# Redesigning a minibinder against formiminoglutamase

The starting design is a 73-residue minibinder that lays its fourth strand alongside a strand of its target, formiminoglutamase from Vibrionaceae. Its helix and a nearby loop rest against a target helix. All structures and binding outcomes here are computational estimates, and none has been measured.

Target sequence: MLYRDDDQLTYAQLPTRVEELTDFIAECDYLYLTIDLDVFPAAVAPGVSAPAARGVPLDIIEALLIPIVEASASDGEKKLLVFDIAEYNPRFDIDNQTARVAARLAWWVARRMR

Starting design: SRFYAERLGDGGDFVIRSDDGTIELNIEVERDDDDPDVRTIRFTVIRPSADDSEEAQEQFARQLIRVLEIAQQ

Backbone model:
Amino acid sequence: MLYRDDDQLTYAQLPTRVEELTDFIAECDYLYLTIDLDVFPAAVAPGVSAPAARGVPLDIIEALLIPIVEASASDGEKKLLVFDIAEYNPRFDIDNQTARVAARLAWWVARRMR
Amino acid sequence: SRFYAERLGDGGDFVIRSDDGTIELNIEVERDDDDPDVRTIRFTVIRPSADDSEEAQEQFARQLIRVLEIAQQ
């Protein structure tokens, strides 16, 4: 299992993290993606029960999503089959801020699947 | 094109689609077993949109927000 904490997902480290993720994806036939909203800074996604003290910026998450959504299997079909967005807690959301982040991510991923 | 959301039955299953048929997604909103306030939103893409416009993204966002509001009830 490959684990990276938010202090390992910085702009300077991003090319290395994309390469690591790409190598992992190459070993997979199919992918299931979960985007856990509590990875983001509380200022980005307050609508979660346990916000990260630092978090990972949205544009870093979006950069990591590129190899995931672009990956094709040997038959030419995309490896990414299903995705979900987890940990949404509307009780803590502020003016739909977190829901808007979720919608942006869902749109960005969904239009690139198939 | 216009986007709209439809609830399928009385549970957490929804569809977002455009009126011209260029996008269609199935959406399942599930409550966490341990904390009923926490949601997981699962997406199954039937037809992805080729339209990359800001207007299409905004229409999708409005419909997903509506889905999440309905699912809270």

The paired strands share backbone hydrogen bonds from the target's Phe83 to Tyr88, while several binder side chains gather around the target's Trp107. Each variant is compared with the parent sequence, the best design up to that point.

## L25F

L25F is predicted to leave binding about the same. On the binder's third strand, Leu25 touches the target's Ala110, and phenylalanine also reaches Trp107. However, binder residues Ile23 and Pro48 lose contacts, which may cancel any gain.

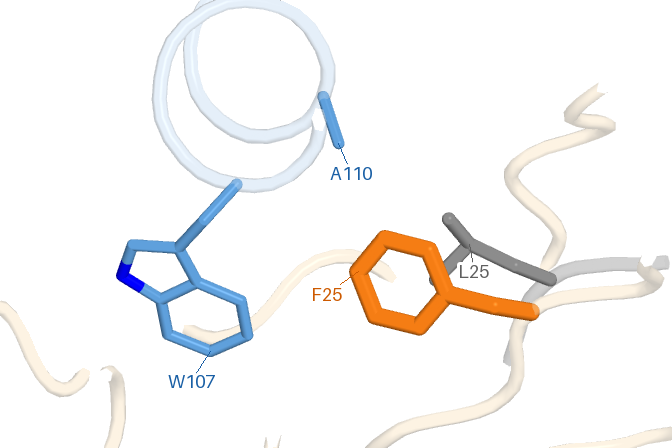
L25F beside target Trp107 and Ala110, with the old side chain gray, the new one orange and target residues blue. Dashes in these pictures mark polar contacts in a single prediction; the description keeps to bonds found in a majority of the models.

## V38R and F60M

Together, V38R and F60M are predicted to diminish binding sharply. In the binder's loop, Val38 lies against target Glu87 and Asn89; arginine keeps the Asn89 contact and forms a salt bridge with Glu87. In its helix, Phe60 covers target Ala103, Ala106 and Trp107, whereas methionine reaches only Trp107. Lost hydrophobic packing may outweigh the charge pair, though either replacement could be responsible.

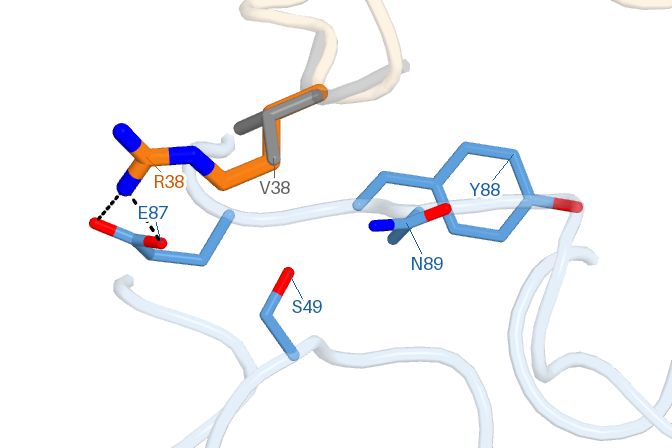
V38R near target Ser49, Glu87, Tyr88 and Asn89.

## D37S and V38L

A steep drop in binding is predicted for D37S with V38L. No reliable bound arrangement emerges. Serine cannot make the salt bridge from binder Asp37 to target Arg91, and leucine may fit poorly against target Glu87 and Asn89, but their effects cannot be separated.

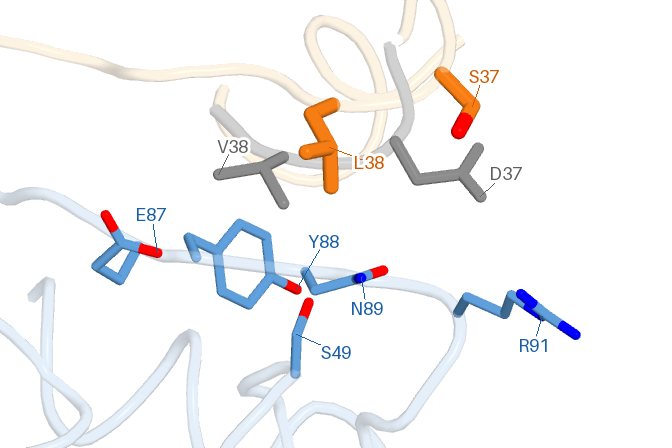
D37S and V38L laid onto the parent's pose, near target Glu87, Asn89 and Arg91.

## Q72N

Q72N is predicted to diminish binding greatly. At the end of the binder's helix, both glutamine and the shorter asparagine touch target Pro90, so the contacts do not explain the loss.

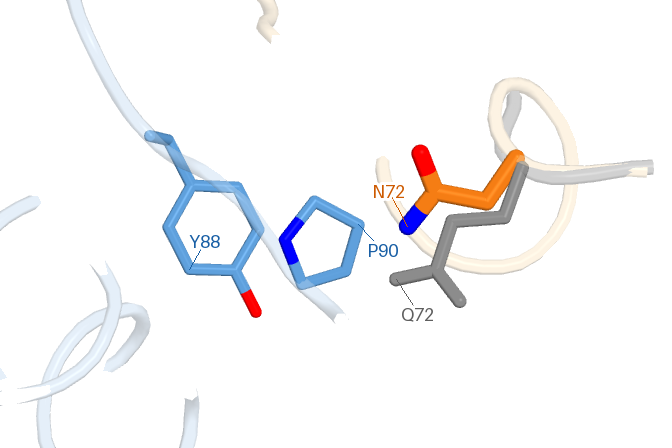
Q72N beside target Tyr88 and Pro90.

## L68F

The L68F variant is predicted to diminish binding. Leu68, in the binder's helix, meets target Tyr88, and phenylalanine adds Ala99 and Ala102. Yet binder Phe60 loses target Ala103 and binder Ile23 loses Trp107, suggesting that the larger ring disturbs packing elsewhere.

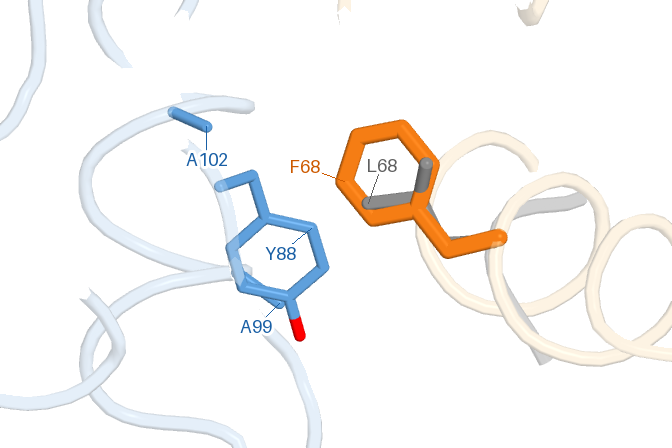
L68F among target Tyr88, Ala99 and Ala102.

## I41S

With I41S, predicted binding falls drastically, and the binder has no dependable placement. Its Ile41 sits in the pairing strand, sharing a backbone hydrogen bond with target Ile85. Serine could make that bond too, but a small polar side chain probably supports the strand less well than branched, hydrophobic isoleucine.

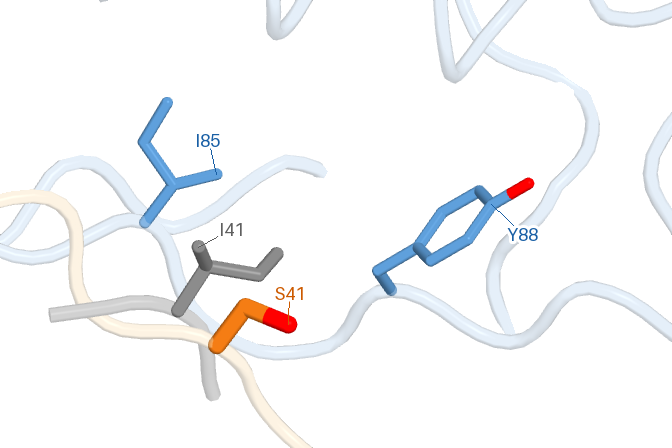
I41S laid onto the parent's pose, beside target Ile85 and Tyr88.

## D51G

D51G is predicted to diminish binding. This binder loop position only grazes target Trp107 and Arg111, before and after. Glycine may make the loop too flexible, and farther away, binder Arg39 loses contact with target Pro90.

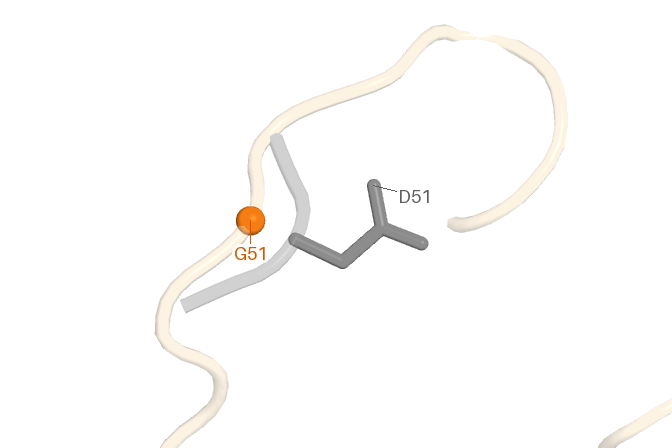
D51G, with no target residue close enough to draw.

## D51Y

Binding is expected to hold steady with D51Y. Like aspartate, tyrosine hardly reaches target Trp107 or Arg111. The negative charge therefore seems dispensable, which fits flexibility as the explanation for glycine's result.

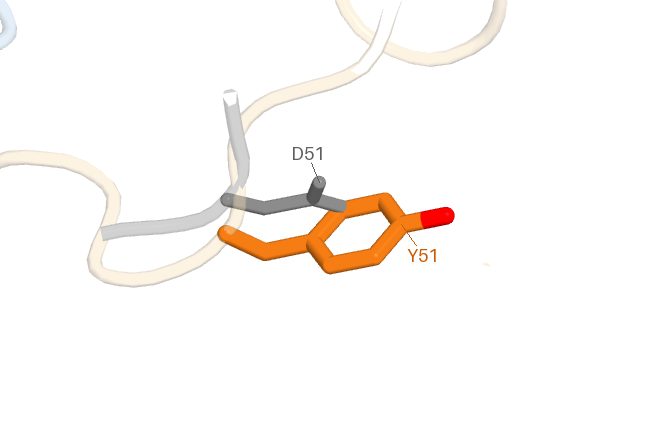
D51Y, with no target residue near enough to show.

## S49P

S49P is predicted to boost binding. The binder's loop residue Ser49 touches only target Trp107, while proline also rests against Ala110 and Arg111. Nearby, binder Asp52 gains a hydrogen bond to Trp107. Proline's ring offers nonpolar surface and restricts the backbone, plausibly settling the loop against the target helix. This variant becomes the parent sequence.

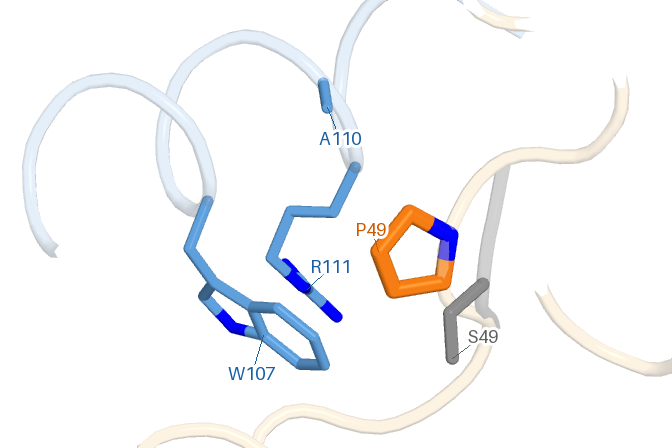
S49P against target Trp107, Ala110 and Arg111.

## T44E and D52V

Combining T44E and D52V produces little predicted change in binding. On the pairing strand, Thr44 brushes target Val82, and glutamate makes no lasting contact. In the loop, valine gives up Asp52's hydrogen bond to target Trp107 and salt bridge with Arg111, but still leans on Arg111. Those polar links appear expendable in this combination. Neither replacement is kept.

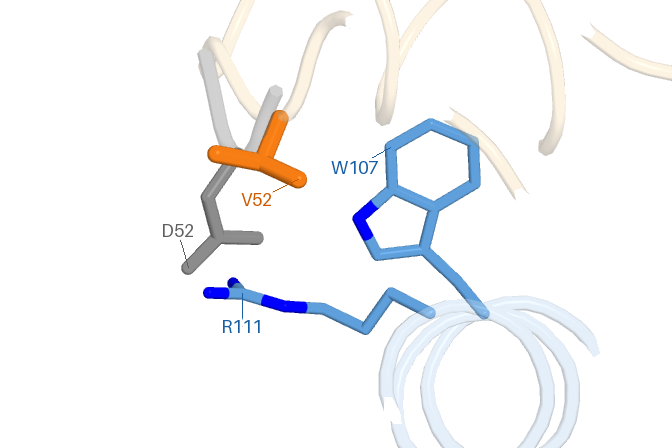
D52V near target Trp107 and Arg111.

## I65W

For I65W, the prediction is diminished binding. Ile65, in the binder's helix, contacts target Asn96 and Arg100. Tryptophan touches and hydrogen-bonds to Asn96 but loses Arg100, and an exposed hydrogen bond may be poor compensation for that packing.

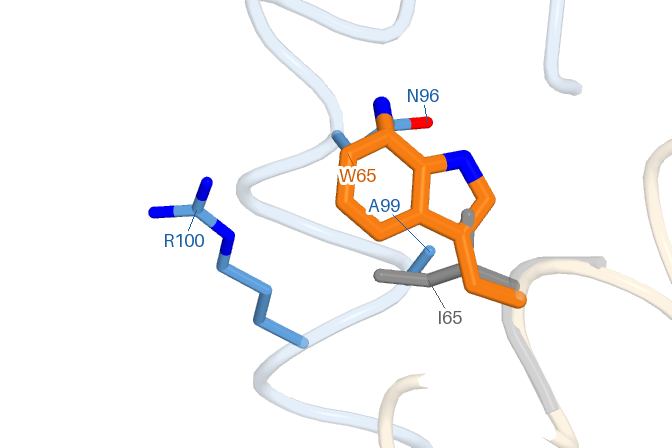
I65W near target Asn96, Ala99 and Arg100.

## I23F and D52V

I23F paired with D52V is predicted to boost binding. On the binder's third strand, phenylalanine retains Ile23's contact with target Trp107, now ring against ring. Valine again keeps only the packing against target Arg111. Elsewhere, binder Ile41 gains target Tyr88 and binder Pro48 gains Met113.

Since D52V changed little alongside T44E, aromatic packing is a tempting explanation, but I23F is never tested alone. Both replacements join S49P in the parent sequence.

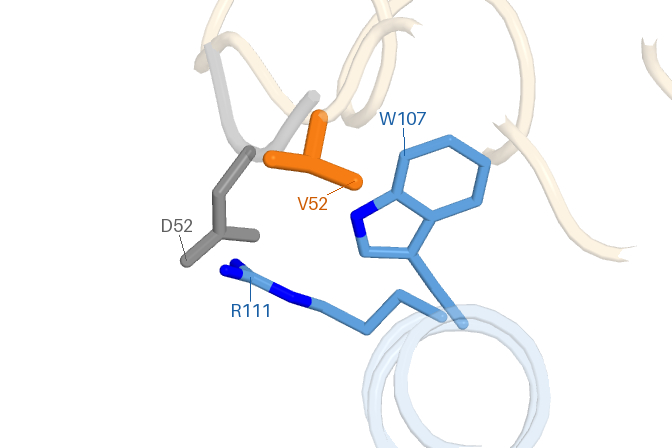
D52V beside target Trp107 and Arg111.

## F43V

F43V leaves predicted binding essentially level. In the pairing strand, valine preserves Phe43's backbone hydrogen bond and packing with target Phe83 but loses Ile85 and Ala106. Binder Ile41 also loses target Tyr88. New contacts may compensate: binder Leu25 touches target Ala110, and binder Glu69 hydrogen-bonds to Asn96. The parent sequence keeps Phe43.

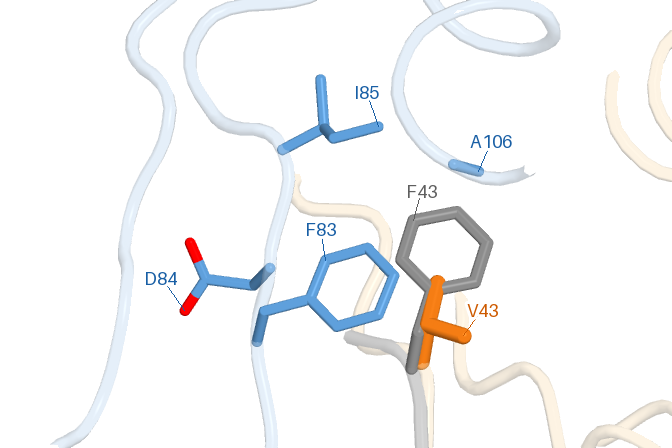
F43V near target Phe83, Asp84, Ile85 and Ala106.

## R39N and P48L

The R39N and P48L pair is predicted to diminish binding. Asparagine maintains the strand's backbone bonds to target Glu87 and Tyr88, but trades Arg39's contact with Pro90 for packing and another hydrogen bond at Tyr88. In the loop, leucine adds target Arg111 to Pro48's contacts with Met113 and Arg114. Binder Val38 loses target Asn89. Looser packing at the strand's start or a floppier loop could account for the result.

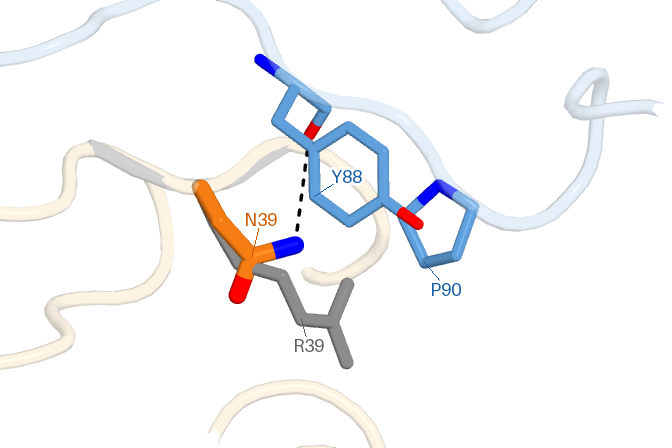
R39N beside target Tyr88 and Pro90.

## I41Y

I41Y is also predicted to diminish binding. Isoleucine bonds through its backbone to target Ile85 and packs against Tyr88. Tyrosine instead bonds to Glu87 and Tyr88, touching Tyr88 and Pro90. The binder slides: its Phe43 now pairs with target Ile85, and its Val38 loses Glu87 and Asn89. The bulky ring seems incompatible with the original strand alignment.

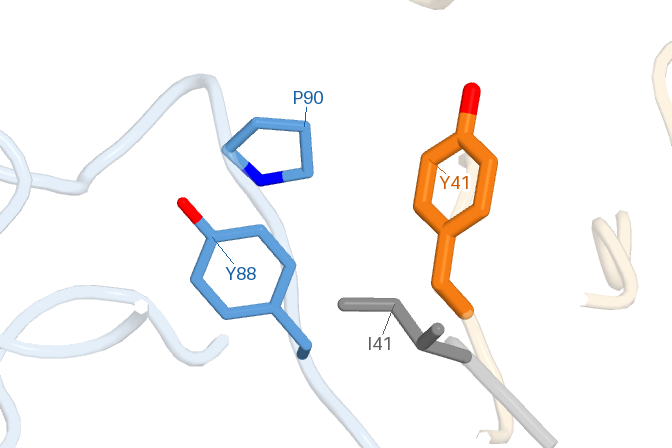
I41Y near target Tyr88 and Pro90, with the old binder laid onto the new pose.

## V38Q and P48M

V38Q with P48M is predicted to diminish binding severely. Glutamine exchanges Val38's packing on target Glu87 and Asn89 for a hydrogen bond to Asn89. Methionine keeps Pro48's contacts, adding target Ala110 and a backbone hydrogen bond to Arg114. Meanwhile, binder Phe23 loses Trp107, and Arg39's backbone bonds disappear as Ile41 pairs with target Tyr88. Disrupted strand pairing is a likely cause, though neither replacement can be singled out.

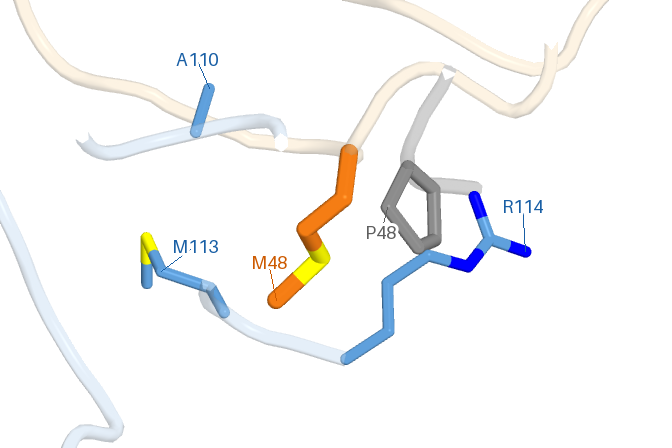
P48M near target Ala110, Met113 and Arg114.

## What this target wants

The best design carries I23F, S49P and D52V. It has a confidently modelled interface and is predicted to bind far better than the starting design.

Final design: SRFYAERLGDGGDFVIRSDDGTFELNIEVERDDDDPDVRTIRFTVIRPPADVSEEAQEQFARQLIRVLEIAQQ

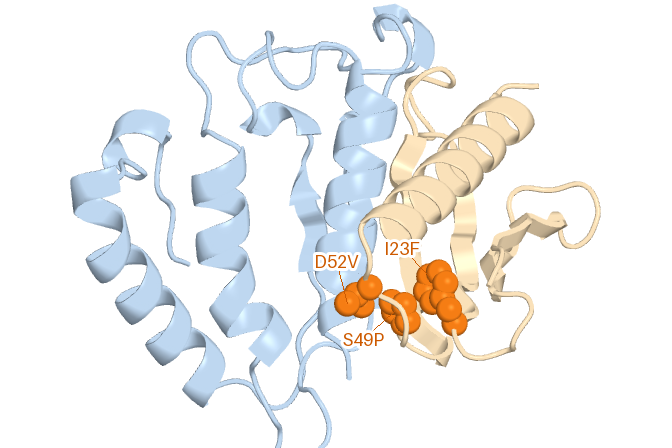
The final complex, with the target pale blue, the binder pale orange and changed side chains as orange spheres.

The predictions favor a binder strand whose Arg39, Ile41 and Phe43 stay paired with the target's Phe83 to Tyr88 stretch. Position 41 suits a medium, branched hydrophobic side chain, while 43 accepts phenylalanine or valine. Binder Val38 and the Asp37 salt bridge to target Arg91 look worth keeping, although they were only changed in double replacements.

Around target Trp107, Ala110 and Arg111, the models favor nonpolar packing: proline at binder position 49, phenylalanine at 23 together with valine at 52, and the original Pro48 and Phe60. Along the binder's helix, they prefer Ile65, Leu68 and Gln72. They argue against serine or tyrosine at 41, glycine at 51, large aromatics at 65 or 68, and asparagine at 72.